A tyrosine set in a helix stands out at the site considered here, among methionines, lysines and an aspartate on nearby strands and loops. The target is a YdhG-like domain-containing protein from Bacteroidota, and the binder is a 116-residue nanobody.

Target sequence: MTSDKDIITFLSSYSEKVTADALLLRKLLFAHLPDIQEQIDLPAKMIGYCYGQKYAELICMLIPSKKGLKLSFNRGSSLPDPDKLLQGTGKISRYVEIEGENEINSPQLKRLLAAALEAYRALK

Starting nanobody: QLQLVESGGGLVQAGGSLRLSCTASGSTFSMGWFRQGPGKEREFVAYIRSSDGSTLYADSVKGRFTISRDNAKNTLYLQMNSLKSEDTAVYYCAARSLERWFSLVWGKGTRVTVSS

Modelled complex:
């Protein structure tokens, strides 16, 4: 299990705003994804949120950058997205651009997280 | 079963260019290049995320190396320009697979030698 200290260390090279948004998003993920595991991917500079080690068990990844924050859904192309939050042109992955706390706290993002969890559970 | 095969290595004079290729035998997601110089540990060179197509570069190669990917050919490229003797290394392709999303699958490597 990744510790809070490990997360703070990982985020330490990013801006104060990106760090704050990432920590807030992190709280949302733990609140809406029961028993989710958190693993830092240092080569990719991402934080994975998963129920196991296989790609199909990875729900989403938190991706900080110098100017912003993305939440990637590794099977996003197959998720219902009525609110049109998902962006990207990958084969199966999509992402949400996180502008700040309004997006993080939005009902639209919560619905997307619920859809991702439901999709994972339907595969099992 | 995912296999990664690198090619394009060779001997090149300082200031020259090479393009490395890495072809994957199966489904891949994020991919990247690492290298191991003589007497050194393997080090990160460049990476492309499948999630958004963004790229990462080691500071030592920024501005000189370009990573790119051709999804139709399932092939990763590393264009290396303005090569220096310090770039001499075995270059390894690495990829994420369906089996272990946080672990890397490695190729066998391709040798690059930069002569002065």
């Amino acid at each position: 299990m990744t510790s809070d200290k490990d997360i703070i260390t990982f985020l330490s090279s990013y801006s104060e705003k990106v760090t704050a948004d990432a920590l807030l998003l992190r709280k949302l993920l733990f609140a809406h994804l029961p028993d989710i595991q958190e693993q830092i991917d240092l080569p990719a500079k991402m934080i994975g949120y998963c129920y196991g080690q296989k790609y199909a068990e990875l729900i989403c990844m938190l991706i900080p950058s110098k100017k912003g924050l993305k939440l990637s859904f590794n099977r996003g192309s197959s998720l219902p997205d009525p609110d049109k939050l998902l962006q990207g042109t990958g084969k199966i992955s999509r992402y949400v651009e996180i502008e700040g706390e309004n997006e993080i706290n939005s009902p639209q993002l919560k619905r997307l997280l619920a859809a991702a969890l439901e999709a994972y559970r339907a595969l099992k | 079963q995912l296999q990664l095969v690198e090619s394009g290595g060779g001997l090149v004079q300082a200031g020259g260019s090479l393009r490395l290729s890495c072809t994957a035998s199966g489904s891949t997601f994020s991919m990247g290049w690492f290298r191991q110089g003589p007497g050194k540990e393997r080090e990160f060179v460049a990476y492309i995320r499948s999630s958004d197509g963004s790229t990462l570069y080691a500071d030592s190669v920024k501005g000189r190396f370009t990573i790119s990917r051709d999804n139709a050919k399932n092939t990763l490229y590393l264009q290396m320009n303005s090569l220096k003797s310090e770039d001499t290394a075995v270059y390894y392709c690495a990829a994420r697979s369906l089996e272990r999303w946080f672990s890397l699958v490695w190729g066998k490597g391709t040798r690059v030698t930069v002569s002065s």

Residues are numbered sequentially along each chain, without an antibody numbering scheme. Every structure and binding effect described here is computed, not measured. Each trial mutates the running best, which at first is the starting nanobody.

Trial 1 makes one change to the binder, S97E, in the third complementarity-determining region (CDR3). The starting nanobody has no reliable placement on the target, so S97 has no assignable contacts. The predicted outcome for binding is a decline. The variant cannot be placed either, which leaves the cost of the larger, charged side chain unexplained.

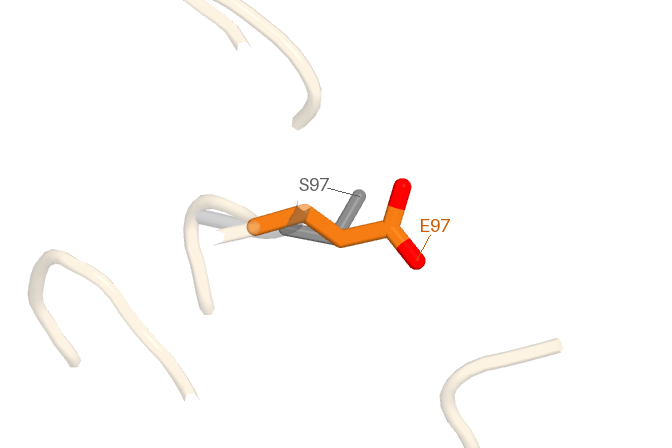
S97E, with the old binder laid onto the new pose, the old side chain gray and the new one orange; target residues, blue in close-ups, are too distant to appear. Each close-up shows one of several predicted models, with close polar atoms joined by dashes; the text counts only contacts that most of the models share.

Trial 2, W101P, replaces a CDR3 tryptophan whose partners are likewise unknown. The model suggests that this leaves affinity lower than before. The pose remains uncertain. Proline removes an aromatic ring and restricts the backbone, and either could disfavor binding.

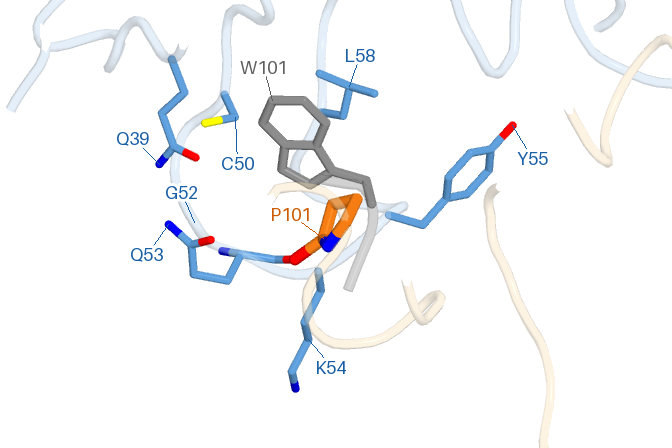
W101P, with target residues including Q53, Y55 and L58.

Trial 3 tests R49I at the start of CDR2, where the arginine has no defined contacts. The variant is predicted to be a worse binder than the running best. Again no dependable complex emerges, so the loss cannot be traced to a particular interaction.

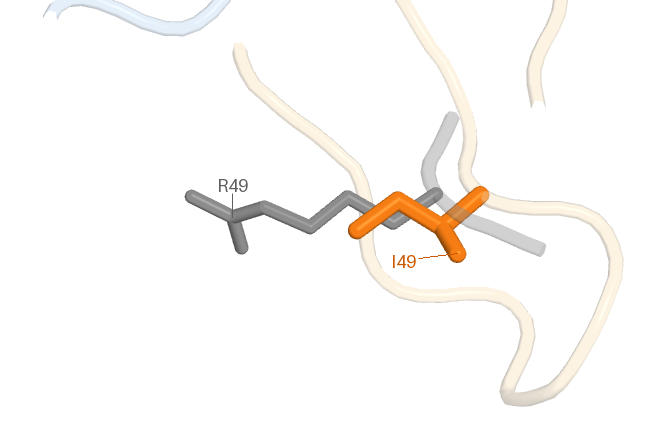
R49I, with the old binder laid onto the new pose and no target residue within range.

In trial 4 the change is W101Y, exchanging the still unplaced tryptophan for tyrosine. The binder's predicted hold on the target is far tighter. A defined pose appears, in which Y101 hydrogen bonds to target D41, packs against target Y55 and L58, and forms a main-chain hydrogen bond with target Q53. Tyrosine probably suits this spot because it offers an aromatic face with less bulk than tryptophan, along with a hydroxyl that can reach a carboxylate. W101Y is carried forward.

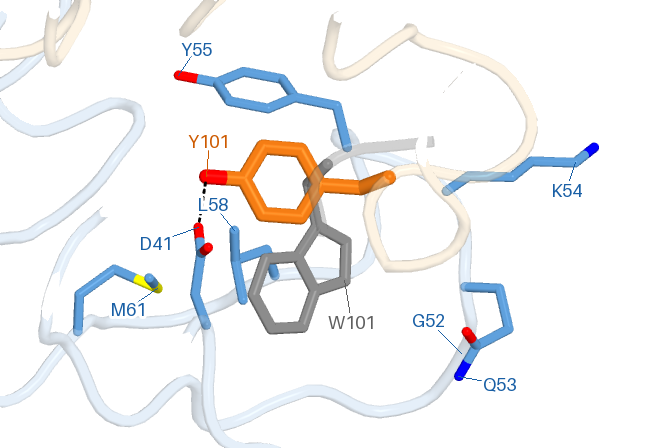
W101Y among target residues including D41, Q53, Y55 and L58.

Trial 5 repeats R49I in the new background, where R49 hydrogen bonds to the backbone of target A44 and lies against target A44 and M46. When the mutation is introduced, predicted binding is greatly weakened. The binder loses its defined placement. Isoleucine might seem a good neighbor for methionine, but it is short and has no side-chain donor, so it probably cannot do the arginine's job.

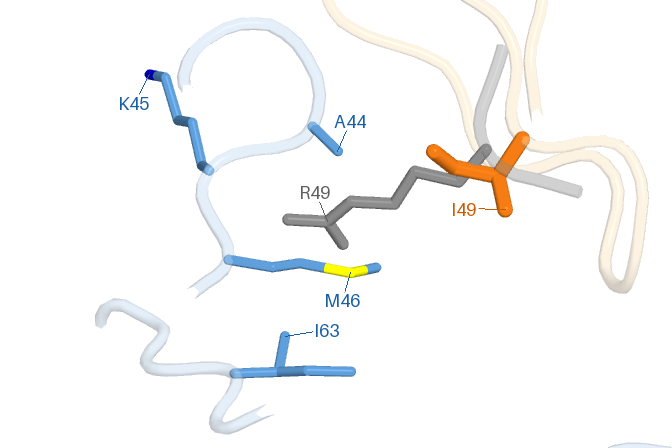
R49I laid onto the earlier design's pose, beside target A44, K45, M46 and I63.

Trial 6, R100E, reverses the charge of a CDR3 residue that only grazes target Q53. Next to the running best, the variant is expected to bind far worse. No reliable pose remains. So slight a contact does not explain the loss, although placing a second carboxylate beside the binder's own E99 may disturb the loop.

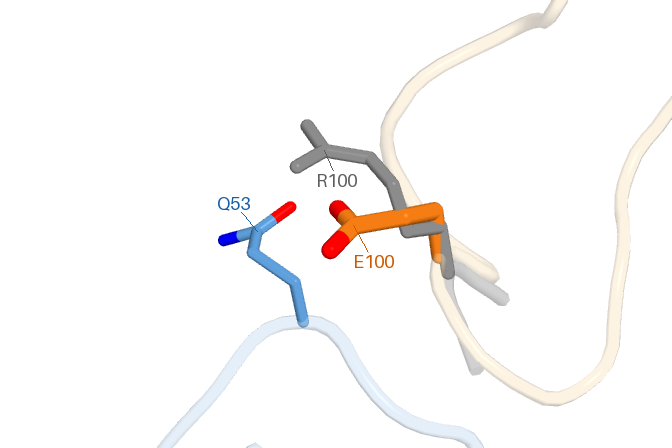
R100E beside target Q53.

Trial 7 changes the binder just beyond CDR2 with L56R, at a leucine that rests on target A44 and K45. The computed outcome for binding is a steep decline. The arginine variant has no settled position on the target. Leucine can lie along the hydrocarbon stem of a lysine, whereas arginine brings a like charge that plausibly repels it.

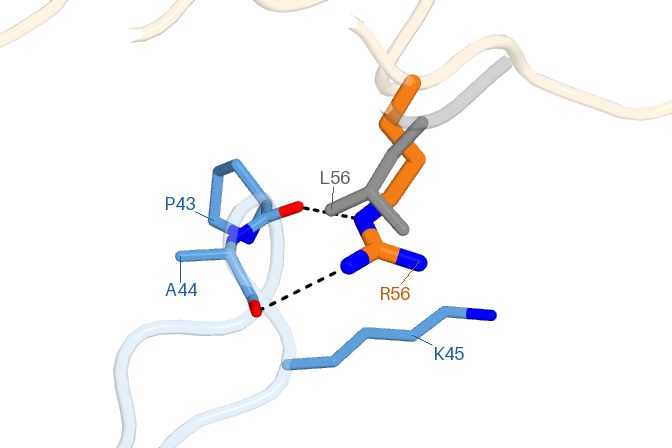
L56R with target P43, A44 and K45.

Trial 8, Y101N, alters the tyrosine that bonds to target D41 and Q53 and packs against target Y55 and L58. The model suggests that affinity ends up far lower than before. The complex is no longer well defined. Asparagine can form hydrogen bonds, but it probably lacks the reach and broad packing surface of the ring.

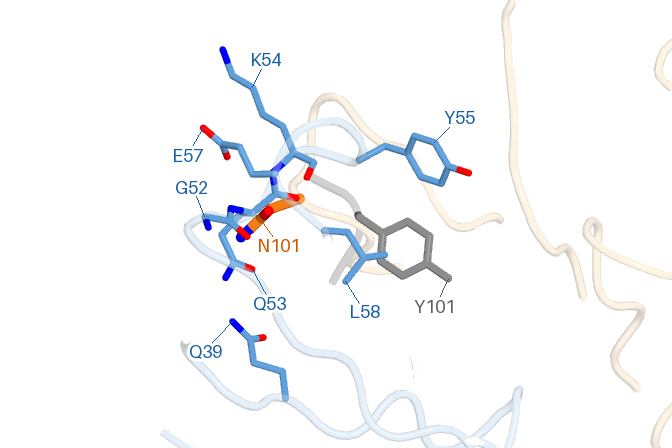
Y101N laid onto the earlier design's pose, near target residues including Q53, Y55 and L58.

Trial 9 introduces Y47I at a framework tyrosine that covers target P43 and A44. This variant is predicted to be a much worse binder than the running best. Its placement is uncertain. Proline stacks well against aromatic rings, and a branched aliphatic side chain is likely a poor substitute for that flat face.

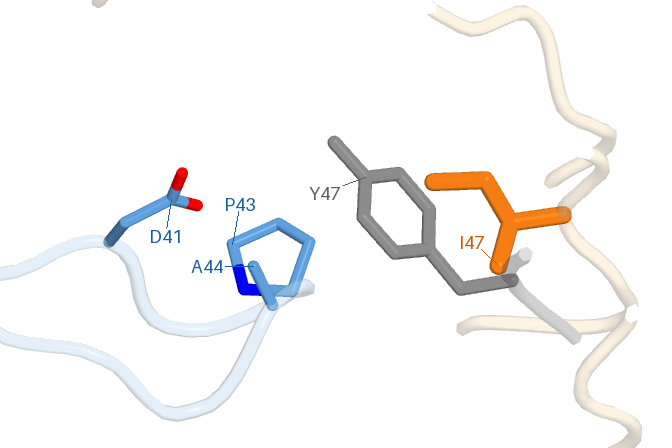
Y47I with target D41, P43 and A44.

In trial 10 the change is F29V, at a CDR1 phenylalanine that leans on target Y55. The modelled hold on the target becomes far looser. No trustworthy contacts can be assigned to the valine. It is probably too short to reach the target tyrosine, though the phenylalanine may also help to shape its own loop.

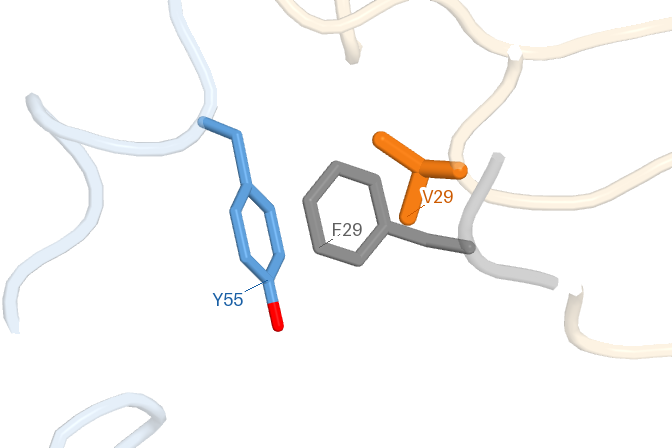
F29V beside target Y55.

Trial 11, S51K, lengthens a CDR2 serine that lightly brushes target M46, G90 and S93. With this mutation in the running best, predicted binding is weakened. K51 finds no steady partner. CDR3 gains contacts with target Q53 and K54, but binder F34 leaves target P43, and binder Y47 and R49 lose their packing and hydrogen bond, respectively, to target A44. A charge may be unwelcome near the methionine, shifting the binder away from these contacts.

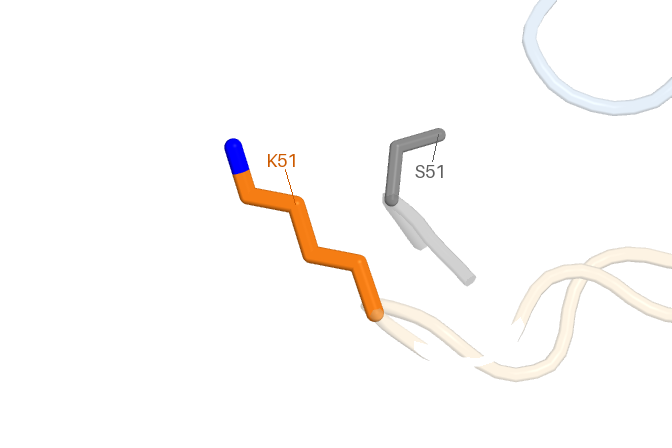
S51K, with the old binder laid onto the new pose and no target residue near enough to draw.

Trial 12, S51Y, replaces the same serine at the fringe of target M46, G90 and S93. Compared with the running best, the variant is predicted to bind better. Y51 packs against target M46, I63 and Y95, and binder F102 gains target G48, although binder Y101 loses its hydrogen bond to target D41. The ring probably covers a largely nonpolar patch that serine is too small to fill and lysine too polar to suit. S51Y joins W101Y in the running best.

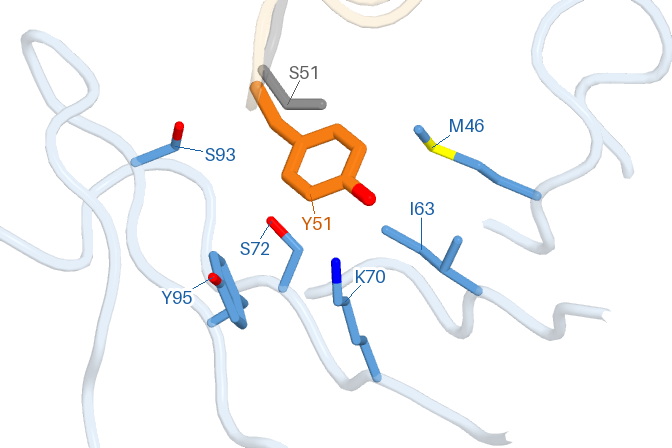
S51Y with target residues including M46, I63, K70 and Y95.

Trial 13 makes the change Y47W, enlarging the binder ring that sits over target P43 and A44. The predicted outcome for binding is essentially no change. W47 keeps the same partners, while binder Y101 regains its bond to target D41 and binder F102 leaves target G48. Taken with Y47I, this suggests that an aromatic face matters more than which ring supplies it. The running best keeps Y47.

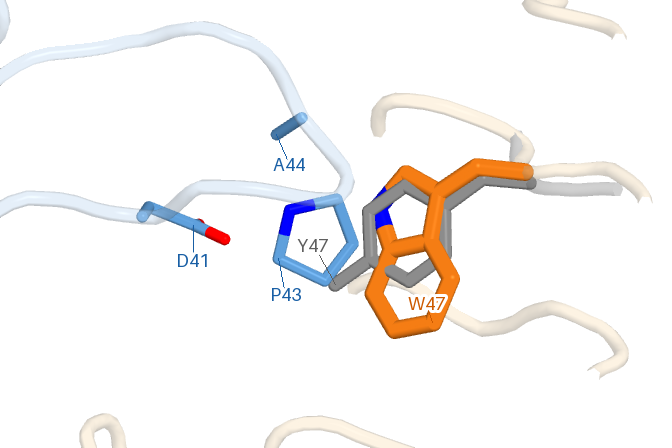
Y47W with target D41, P43 and A44.

Trial 14, D52K, reverses the charge of a CDR2 aspartate in marginal contact with target K70. The model suggests that this leaves affinity far lower than before. The variant cannot be placed with confidence. Charges interact without close packing, so exchanging attraction to the target lysine for repulsion is a plausible cause.

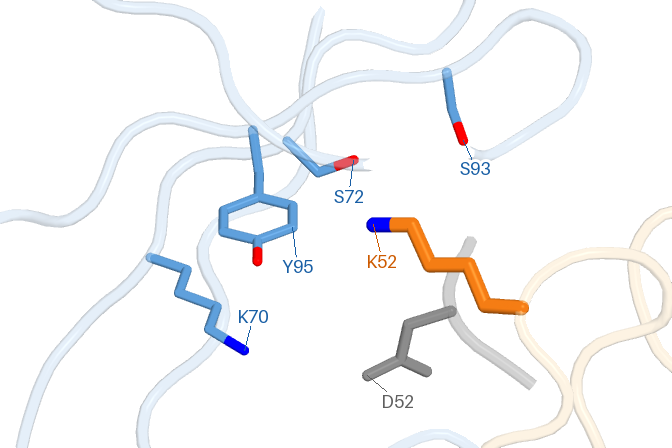
D52K laid onto the earlier design's pose, near target K70, S72, S93 and Y95.

Trial 15 tests S30G, at a CDR1 serine with no persistent target contact. The variant is computed to be a better binder than the running best. Glycine makes no steady contact either. Elsewhere, binder Y101 recovers its hydrogen bond to target D41, while binder L98 and F102 lose packing on target Y55 and G48, respectively. These shifts do not clearly explain the gain, but glycine may give neighboring loops room to settle. S30G is carried forward with S51Y and W101Y.

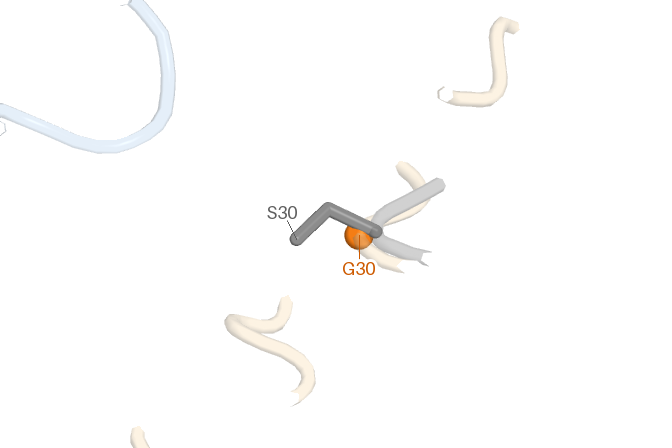
S30G, with no target residue close enough to be shown.

In trial 16 the change is R49H, at the arginine that bonds to the backbone of target A44 and lies along target M46. The expected hold on the target is far looser. Histidine preserves those contacts, and binder D52 and E99 even gain salt bridges to target K70 and K54. However, binder F44 and Y47 come away from target P43, and binder Y51 from target M46. As with isoleucine, length may be the difficulty: a shorter side chain may keep the hydrogen bond only at the expense of nearby packing.

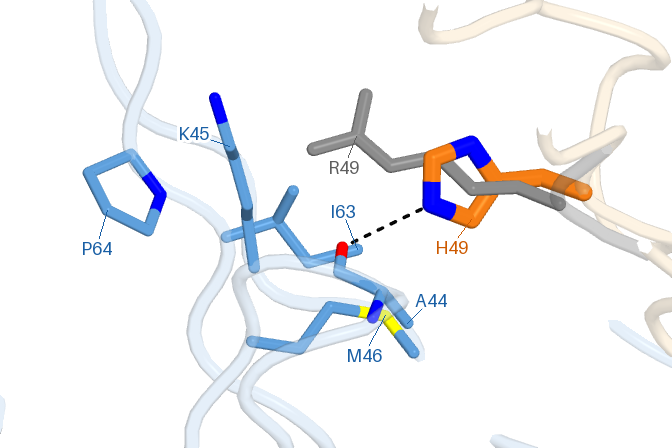
R49H with target residues including A44, K45 and M46.

Trial 17, Y101K, puts lysine in place of the tyrosine that contacts target D41, Q53, Y55 and L58. When it enters the running best, modelled binding is sharply weakened. The pose becomes unreliable. Lysine could in principle pair with the aspartate, but the series at this position suggests that a ring of suitable size matters more than a complementary charge.

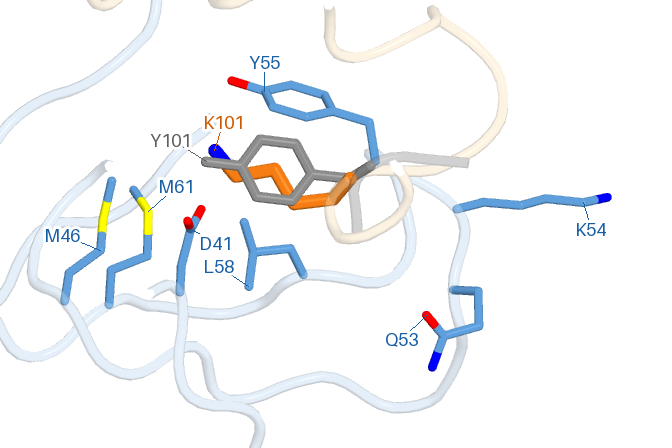
Y101K among target residues including D41, Q53, Y55 and L58.

Trial 18, R96K, exchanges a CDR3 arginine that forms a salt bridge with target D41. Next to the running best, the variant is predicted to bind far worse. K96 retains the salt bridge, and CDR3 gains contacts with target G48, K54 and Y55. Yet binder Y101 loses its bond to target D41, and binder Y51 loses packing on target K70. The contacts do not fully explain so large a drop; arginine's flat guanidinium group may hold the aspartate in a geometry that lysine cannot reproduce.

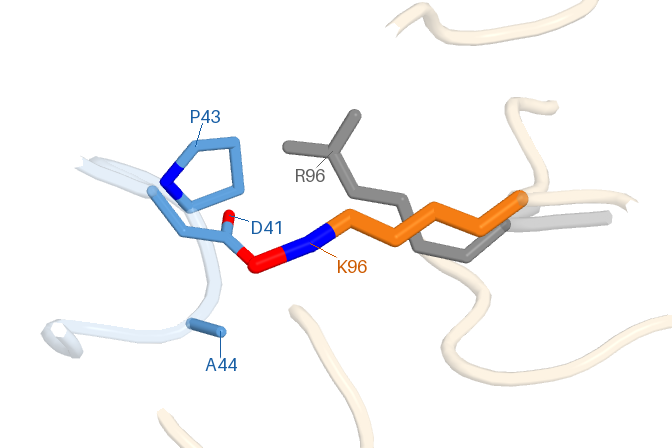
R96K with target D41, P43 and A44.

Trial 19 changes the binder by F102S, at a CDR3 phenylalanine nestled among target Q39, C50, Q53 and L58. The predicted outcome for binding is a large decline. S102 makes backbone hydrogen bonds with target Q39 and Q53 and still touches the latter, but no longer reaches target C50 or L58. Although nearby CDR3 residues gain some packing, binder R49 and Y51 leave target M46, and binder Y101 loses its bond to target D41. The new polar contacts apparently cannot repay the loss of a buried ring.

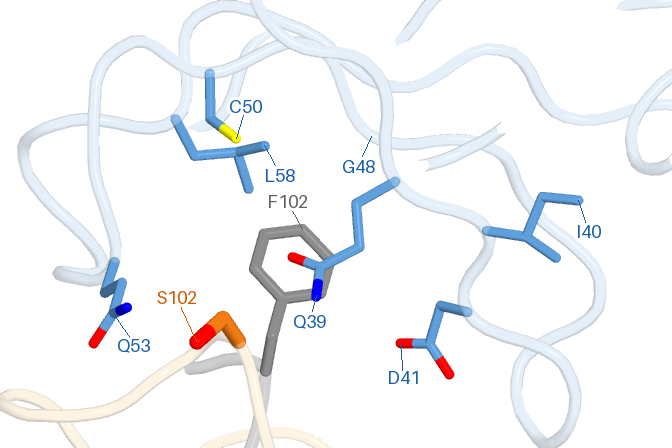
F102S with target residues including Q39, C50, Q53 and L58.

The best design overall is that of trial 15, which carries S30G, S51Y and W101Y. It has a confidently modelled interface and is predicted to bind far better than the starting nanobody.

Final nanobody: QLQLVESGGGLVQAGGSLRLSCTASGSTFGMGWFRQGPGKEREFVAYIRSYDGSTLYADSVKGRFTISRDNAKNTLYLQMNSLKSEDTAVYYCAARSLERYFSLVWGKGTRVTVSS

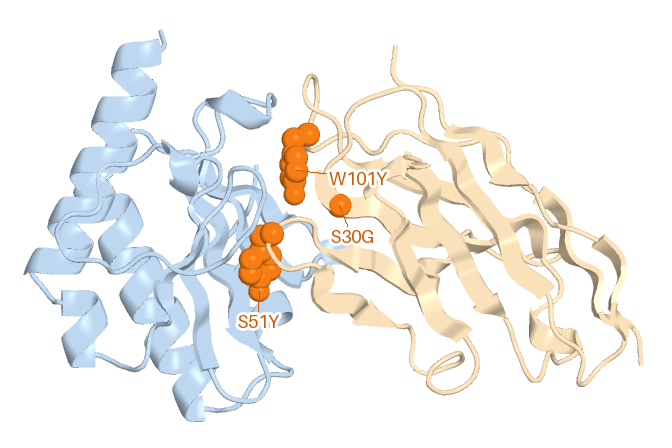
The whole final complex, with the target pale blue, the binder pale orange and the side chains that differ from the start as orange spheres.

For this target, the predictions favor aromatic side chains spread over several patches. Around target Y55 and L58, they prefer tyrosine at binder position 101, ahead even of tryptophan, with phenylalanines at 29 and 102; the backbone of binder L98 also bonds to that of target Y55. Over target P43 and A44, binder position 47 takes tyrosine or tryptophan, accompanied by binder F34, F44 and L56. The strand surface of target M46, I63, K70 and Y95 is best served by tyrosine at binder position 51.

Among polar residues, the predictions favor arginine at binder position 49, for the backbone of target A44, and at 96, for the carboxylate of target D41. They also favor glycine at binder position 30 and retaining binder D52 and R100, despite little or no direct contact. The changes to avoid are replacing the interface rings with nonaromatic side chains, shortening the arginines at 49 and 96, adding positive charge at binder positions 51, 52 or 56, and placing negative charge at 100.